A helical minibinder against a hemerythrin family protein

The site on this hemerythrin family protein from Desulfomicrobiaceae posed a problem of mixed chemistry. Its helices carried leucines and isoleucines interspersed with acidic and neutral polar side chains, so a binder had to cover greasy patches without leaving the neighbouring polar groups short of partners. All the structures and binding changes described here were computational predictions, and none was measured at the bench.

Target sequence: MLQSFPVEWEPHFATGIPSVDEQHQKLIAILNDLAATVEAGPTHKQLLDIVAQLADYAQYHFADEERIMEAMDYAEMDEHRLEHQTFINQIELFDLDAILATEGLAAEMLHYLKTWLCDHILGIDQRLGQAWARHHATGREAT

Starting binder sequence: SMEEFFRRRFEKLVEAAEAVAEMAEEDPDDEDKIKYLAARIRANLASLRELYAKYRRYKRRRRRR

Predicted structure:
Amino acid sequence: MLQSFPVEWEPHFATGIPSVDEQHQKLIAILNDLAATVEAGPTHKQLLDIVAQLADYAQYHFADEERIMEAMDYAEMDEHRLEHQTFINQIELFDLDAILATEGLAAEMLHYLKTWLCDHILGIDQRLGQAWARHHATGREAT
Amino acid sequence: SMEEFFRRRFEKLVEAAEAVAEMAEEDPDDEDKIKYLAARIRANLASLRELYAKYRRYKRRRRRR
């Protein structure tokens, strides 16, 4: 599990939307901090504090992506929003699992968060980036 | 997949509810903790059901295209 960390930023992660790419790099950095904390044998509070930090930043980031999608009248906006909502819902379940002292929670959280984030960036966010590039090729500006 | 996401999450909430019911049977004197956990499970379930409804509406629209 931790052998797949840290996740290193690579050129093919870029969507081409500067604010989104900057935010993705920050999310990856927080995820790597979580992985390092898990490896170091964290207190319960340390673990939850970093997960909360990740969730707070993700919500900010999702709001930015959704504004960009609205400005473009992006055809896949509903699907993209649903994906964002599944992430937040899963974070809520991790909080419950932590209260119930579920065994193996740290490893499960790391696996889910890495998989979700990387799949999201390399999948539907790439399609958003392609649509954004076409939108700007017609002379329109993102707001 | 989204179907697998929802299935696993509903299953986790069922497991959590079973754990709380077991606590109530075995350690009934910890009433405040039991009430708190039950409320959290209810809130998580409401949130998940609302999201599932949004997903089902989205899927229906996609199938009819």
């Amino acid at each position: 599990m931790l052998q797949s960390f840290p996740v290193e930023w690579e050129p093919h992660f870029a969507t081409g939307i500067p604010s989104v790419d900057e935010q993705h790099q920050k999310l990856i950095a927080i995820l790597n901090d979580l992985a390092a904390t898990v490896e170091a044998g964290p207190t319960h509070k340390q673990l939850l504090d970093i997960v909360a930090q990740l969730a707070d930043y993700a919500q900010y980031h999702f709001a930015d992506e959704e504004r960009i999608m609205e400005a473009m009248d992006y055809a896949e906006m509903d699907e993209h929003r649903l994906e964002h909502q599944t992430f937040i819902n899963q974070i809520e379940l991790f909080d419950l699992d932590a209260i119930l002292a579920t065994e193996g929670l740290a490893a499960e959280m790391l696996h889910y968060l890495k998989t979700w984030l990387c799949d999201h960036i390399l999948g539907i966010d790439q399609r958003l980036g392609q649509a954004w590039a076409r939108h700007h090729a017609t002379g329109r500006e993102a707001t | 997949s989204m179907e697998e996401f929802f299935r696993r999450r509903f299953e986790k909430l069922v497991e959590a509810a079973e754990a709380v019911a077991e606590m109530a049977e075995e350690d009934p004197d910890d009433e405040d903790k039991i009430k708190y956990l039950a409320a959290r499970i209810r809130a998580n379930l409401a949130s998940l059901r609302e999201l599932y409804a949004k997903y089902r509406r989205y899927k229906r629209r996609r199938r009819r295209r």

The 65-residue binder met the target with two helices. In the starting model, helix 1 set M2 and F5 against target T86, R9 against target Q90 and L93, and K12 against target D97 and E108. Helix 2 ran from target I99 and L100 at one end of the site to target D78 at the other. Each mutant carried a single binder change and was compared with the baseline, the best design up to that point.

1. M2->K, at the start of helix 1, was predicted to impair binding. The methionine had rested on target T86, whereas the lysine lay against target L82 and formed a salt bridge with E83. Binder N44 also picked up contact with target E92. An exposed ion pair competes with water and often yields little, so it may not have repaid the lost packing.

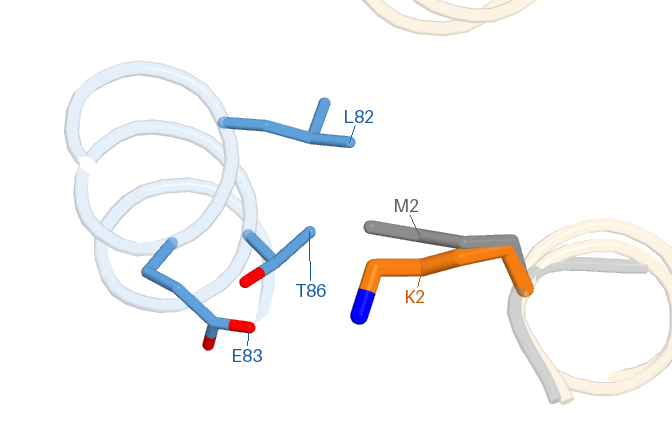
M2->K beside target L82, E83 and T86, with the old side chain gray, the new one orange and target residues blue, as in all the close-ups. Throughout, dashed lines are the polar contacts of just the one model drawn; the text goes by what most predictions agree on, which may be fewer bonds.

2. With F5->Y, also in helix 1, predicted affinity fell. The phenylalanine had touched target T86 and N89. Tyrosine kept the T86 contact and added hydrogen bonds to that residue's backbone and to N89. Further along, binder K12 gained contact with target L93 but lost its salt bridge to D97, which may have outweighed the new bonds.

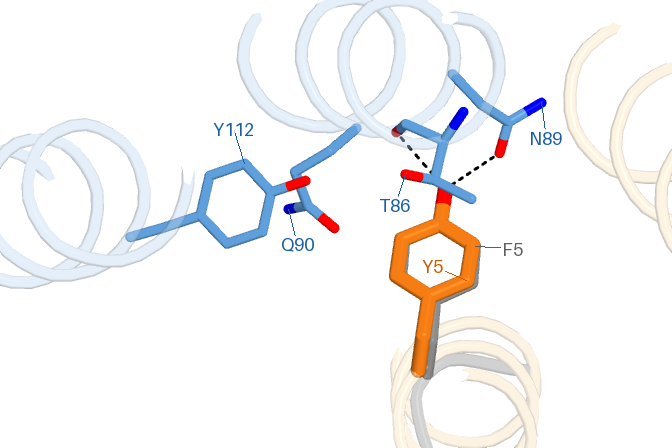
F5->Y with target T86, N89, Q90 and Y112.

3. L48->W, in binder helix 2, came out ahead in the prediction and became the baseline. The leucine had only grazed target N89, and the tryptophan made no lasting contact with the target. The gains lay elsewhere: binder M2 reached target Q85, binder R40 met the target's own L48, and binder L51 moved from target Q85 to I88, while binder F5 left target N89. The larger ring probably acted indirectly, by altering how the helices were seated.

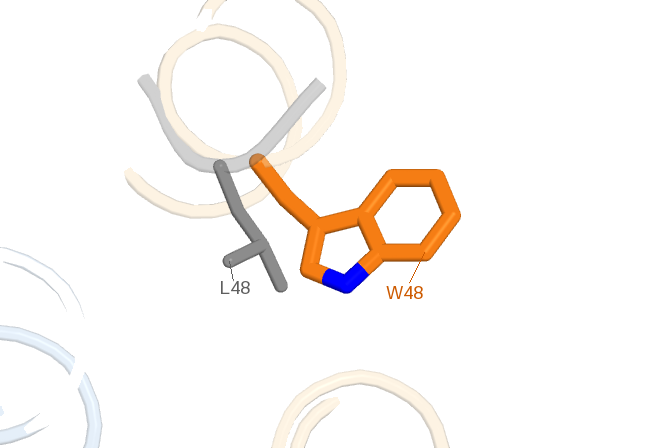
Binder L48->W, with no target residue near enough to draw.

4. The A43->G mutant was expected to be a weaker binder. Neither residue at this helix 2 position engaged the target consistently, and the only new contact was between binder R9 and target N89. The interface offered no explanation, but glycine favors helices far less than alanine does and may have loosened the scaffold.

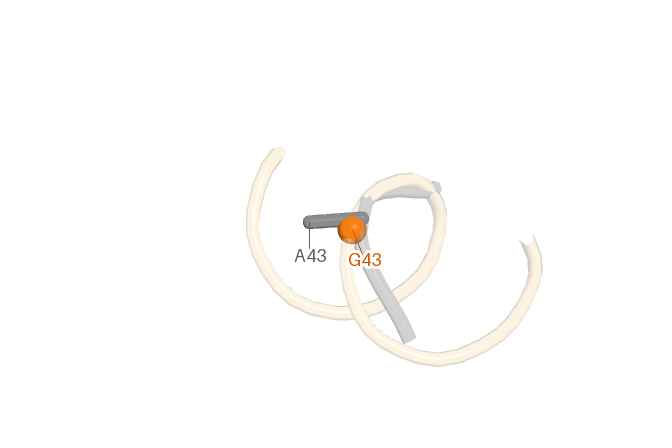
A43->G, with no target residue within drawing range.

5. R9->E sent predicted affinity sharply down. In the current baseline, this helix 1 arginine hydrogen-bonded to target N89 and lay across E92 and L93. The glutamate mutant could not be placed on the target with any confidence. A shorter, negative side chain next to target E92 would plausibly be repelled, besides being unable to donate the hydrogen bond.

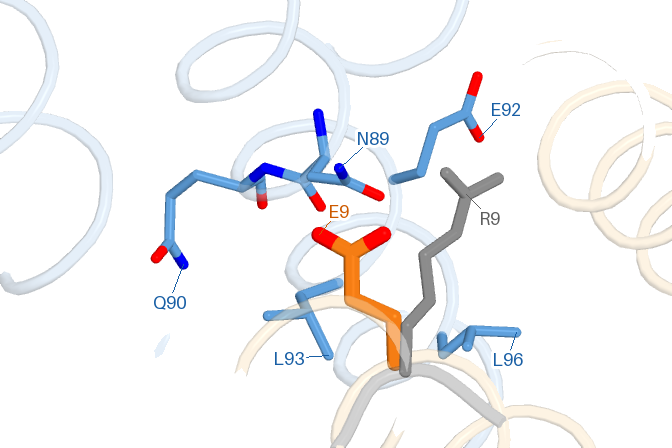
R9->E with target N89, Q90, E92, L93 and L96.

6. Y58->W, late in helix 2, was predicted to bind worse. Tyrosine had covered target D78 and L82, and tryptophan added E79, but the whole binder shifted. Binder R9 gave up target E92 and L93 for closer engagement with N89, binder M2 lost target Q85, and binder L37 gained target L100. The bulkier ring seemed to buy local contact at the expense of helix 1.

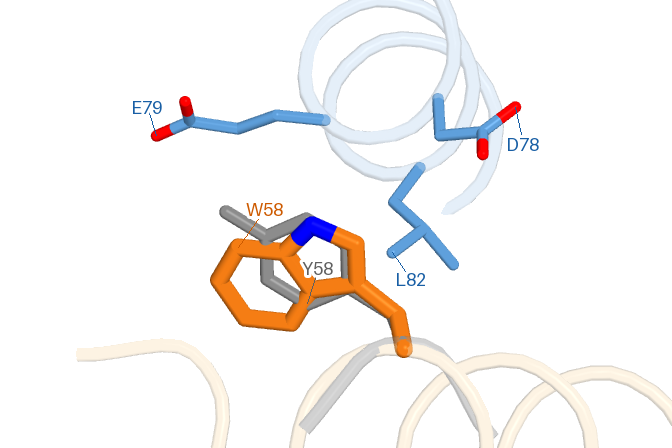
Y58->W against target D78, E79 and L82.

7. R9->Q came out behind in the prediction. Glutamine still touched target L93, but it hydrogen-bonded to Q90 instead of N89 and no longer lay on E92. As the binder moved, its K12 left target L96 and L100 and paired with E108, while its Y36 and I41 met target I99 and L96. A neutral hydrogen-bond donor appeared to be only a partial substitute for arginine's reach and charge.

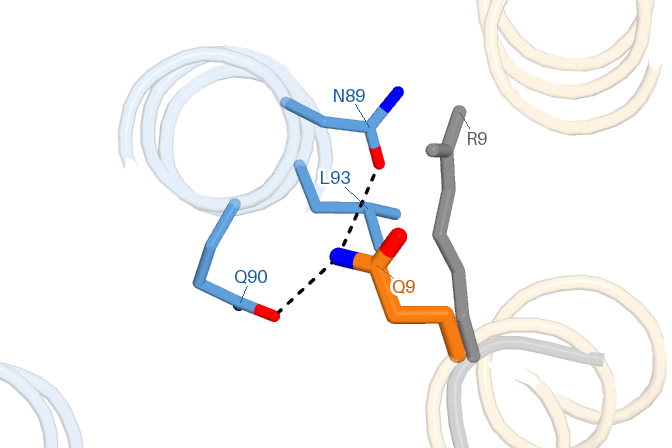
R9->Q near target N89, Q90 and L93.

8. K12->R was predicted to impair binding severely. This helix 1 lysine had lain along target L93, L96 and L100 while pairing with D97. Arginine kept L93 and D97 and added a salt bridge to E108, but abandoned L96 and L100. The binder shifted, gaining hydrophobic contacts on helix 2 while its L13 lost target L96 and its R9 lost target E92. Lysine's value probably lay as much in its hydrocarbon stem as in its charge.

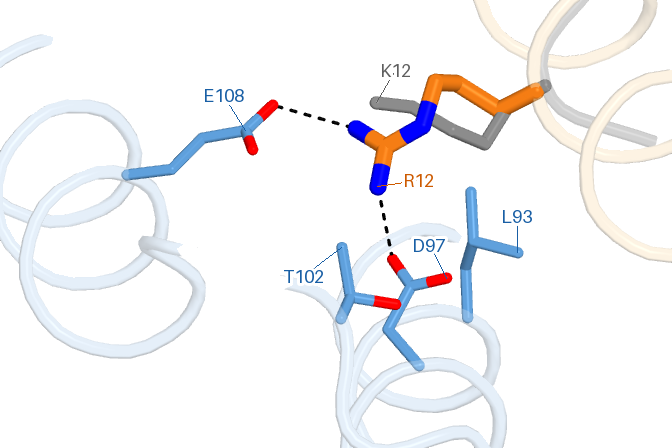
K12->R with target L93, D97, T102 and E108.

9. Predicted affinity dropped with L37->F, in helix 2. Like the leucine, the phenylalanine touched target I99, and it also reached target L48, while binder K12 lay closer against target D97. No contact was lost, so the reason remained unclear, though the rigid ring may have been an awkward fit.

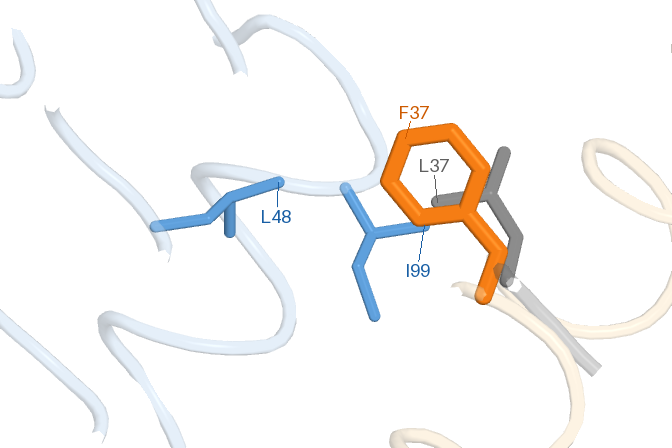
L37->F against target L48 and I99.

10. The N44->H mutant was expected to be a much weaker binder. In the middle of helix 2, the asparagine had hydrogen-bonded to the backbone and side chain of target E92 and to D95, while touching L96. Histidine stayed against these residues and kept a bond to D95, but lost those to E92. Despite some gains elsewhere, binder M2 also came off target L82 and T86, and binder L51 off target I88. The ring apparently could not reproduce the small amide's geometry.

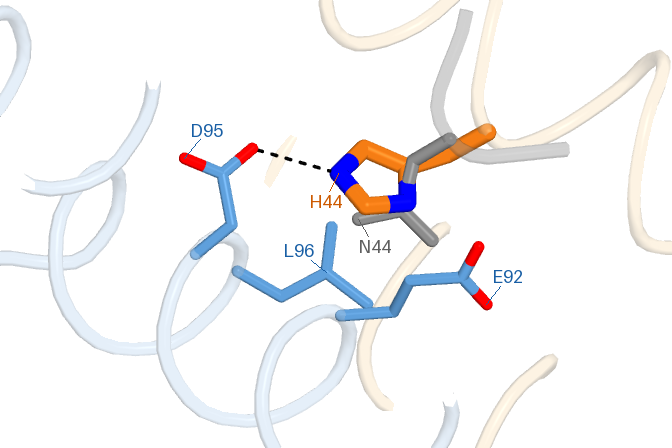
Binder N44->H with target E92, D95 and L96.

11. R9->F fell far behind in the prediction. With the arginine's hydrogen bond to target N89 and its contacts with E92 and L93 removed, no reliable binding arrangement emerged. Phenylalanine might have suited L93, but it offered nothing to the polar groups alongside. Together with the glutamate and glutamine results, this suggested a need for a long, positive hydrogen-bond donor.

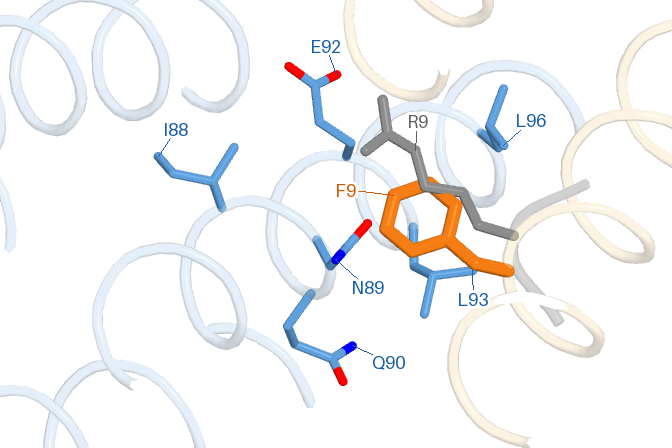
R9->F among target I88, N89, Q90, E92, L93 and L96.

12. N44->V was predicted to bind far worse. Valine merely touched target E92, forfeiting the asparagine's hydrogen bonds to E92 and D95 and its contact with L96. The binder moved, its R9 losing target E92 and its K12 trading target L96 for E108. Since neither a larger polar residue nor a similarly sized nonpolar one had served, the asparagine's particular hydrogen bonds seemed to be what counted.

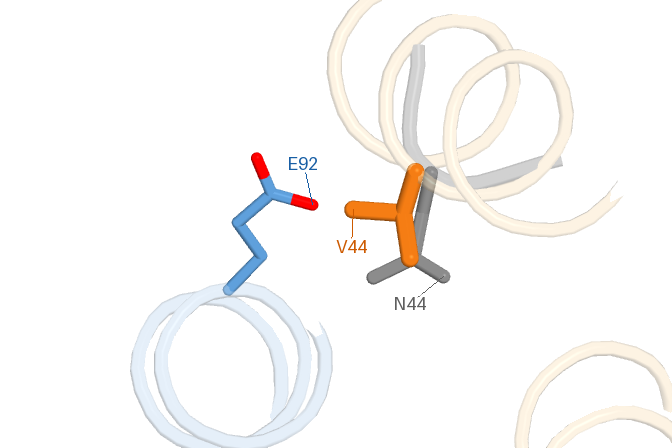
N44->V beside target E92.

13. A19->Q, further along helix 1, lowered predicted affinity. The alanine had scarcely reached target L100. Glutamine made proper contact with it, but binder K12 lost its own hold on that leucine. The change may simply have displaced a useful contact, putting a polar amide beside a hydrophobic side chain.

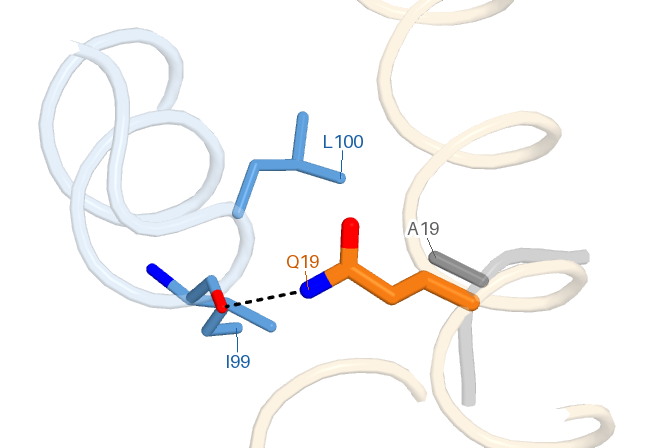
A19->Q near target I99 and L100.

14. F5->R was predicted to improve binding, and it joined W48 in the baseline. Arginine rested on target T86 just as phenylalanine had, and binder L51 regained target Q85. These small differences did not clearly explain the gain. A flexible, positive side chain may have suited the polar edge of this acidic surface better than the rings of phenylalanine or tyrosine, although no salt bridge appeared.

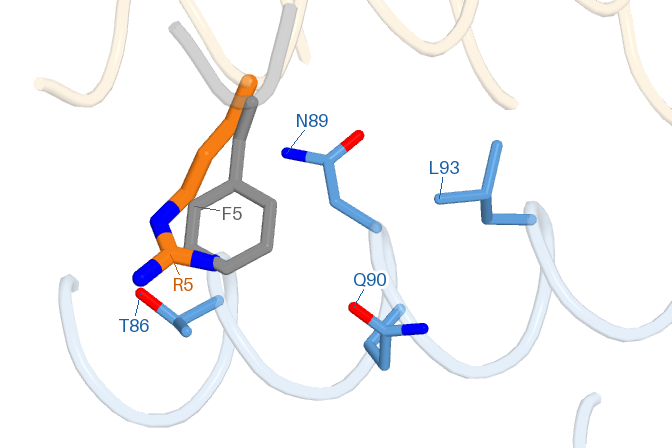
F5->R with target T86, N89, Q90 and L93.

15. L37->I brought a large fall in predicted affinity. Both isomers touched target I99 and nothing else changed at the interface, so the contacts did not account for it. Isoleucine branches next to the backbone, which can strain helical packing. With phenylalanine also disfavored, this position appeared sensitive to shape as well as hydrophobicity.

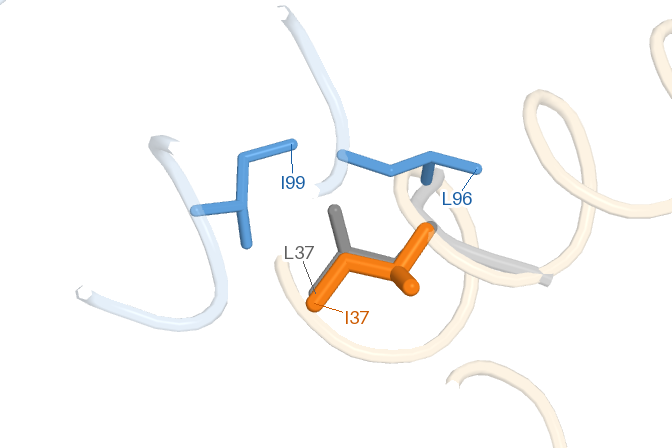
L37->I beside target L96 and I99.

16. R9->E, now tried on the baseline containing R5, was again predicted to bind far worse. Here R9 had both hydrogen-bonded to and rested on target N89, while spanning E92 and L93. Once more the glutamate mutant had no dependable placement. The extra arginine a helical turn away evidently could not compensate, suggesting that the location of the charge mattered.

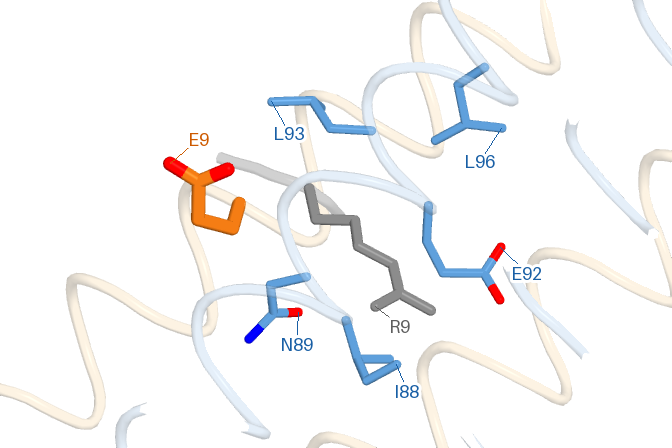
R9->E with target I88, N89, E92, L93 and L96.

17. The R40->K mutant was expected to be a far weaker binder. This helix 2 arginine had lain against target L48, hydrogen-bonded to its backbone and formed a salt bridge with target D95. With lysine, the prediction did not settle on a credible complex. The charge was conserved, so the likely loss was the longer reach and broad guanidinium group that let arginine bridge two target helices.

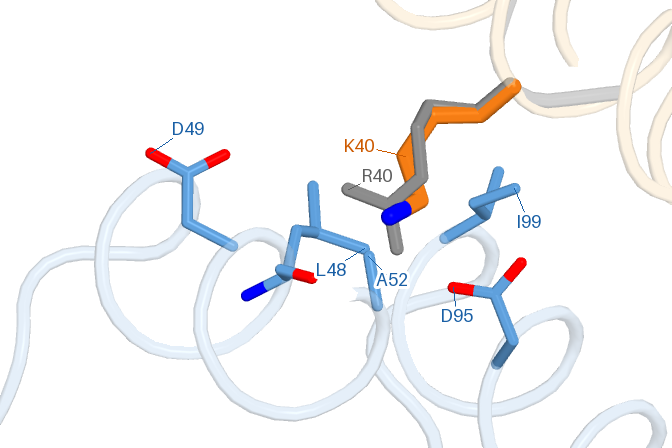
R40->K with target L48, D49, A52, D95 and I99.

The best design overall was that of mutant 14, carrying L48->W and F5->R. It was predicted to bind far better than the starting design, and its interface was modelled with confidence.

Final binder sequence: SMEERFRRRFEKLVEAAEAVAEMAEEDPDDEDKIKYLAARIRANLASWRELYAKYRRYKRRRRRR

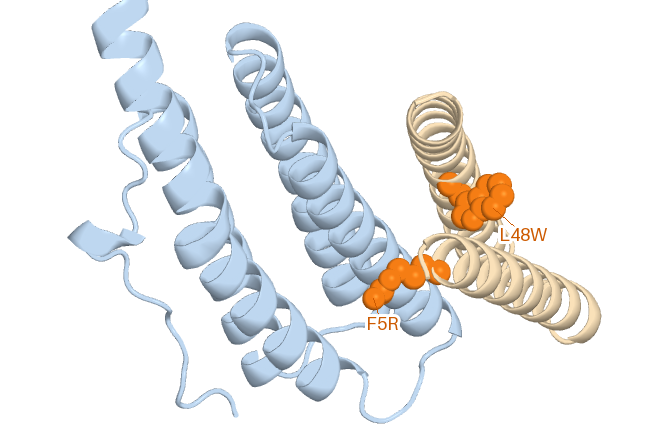
The final complex, with the target pale blue, the binder pale orange and the side chains that differ from the start as orange spheres.

What this target wanted, according to the predictions, was precise chemistry along its stretch from N89 to L100. They favored arginine at binder position 9 for target N89, E92 and L93, and lysine at 12 to cover target L93, L96 and L100 while pairing with D97. On helix 2 they favored arginine at 40 to link the target's L48 backbone with D95, asparagine at 44 to hydrogen-bond to target E92 and D95, and leucine at 37 against target I99.

Toward the other end of the site, the preferred binder residues were methionine at 2 and arginine at 5 over target T86, and tyrosine at 58 over target D78 and L82. Binder L51 on target Q85 and I88, and binder R61 paired with target D78, also contributed contacts but were never varied. Away from direct contact, the predictions favored tryptophan at binder position 48 and alanine over glycine at 43.

They argued against an acidic or aromatic residue at binder position 9, and against treating lysine and arginine, or leucine and isoleucine, as interchangeable. They also disfavored several changes that added a salt bridge, hydrogen bond or bulk in one place while pulling the binder off its contacts elsewhere.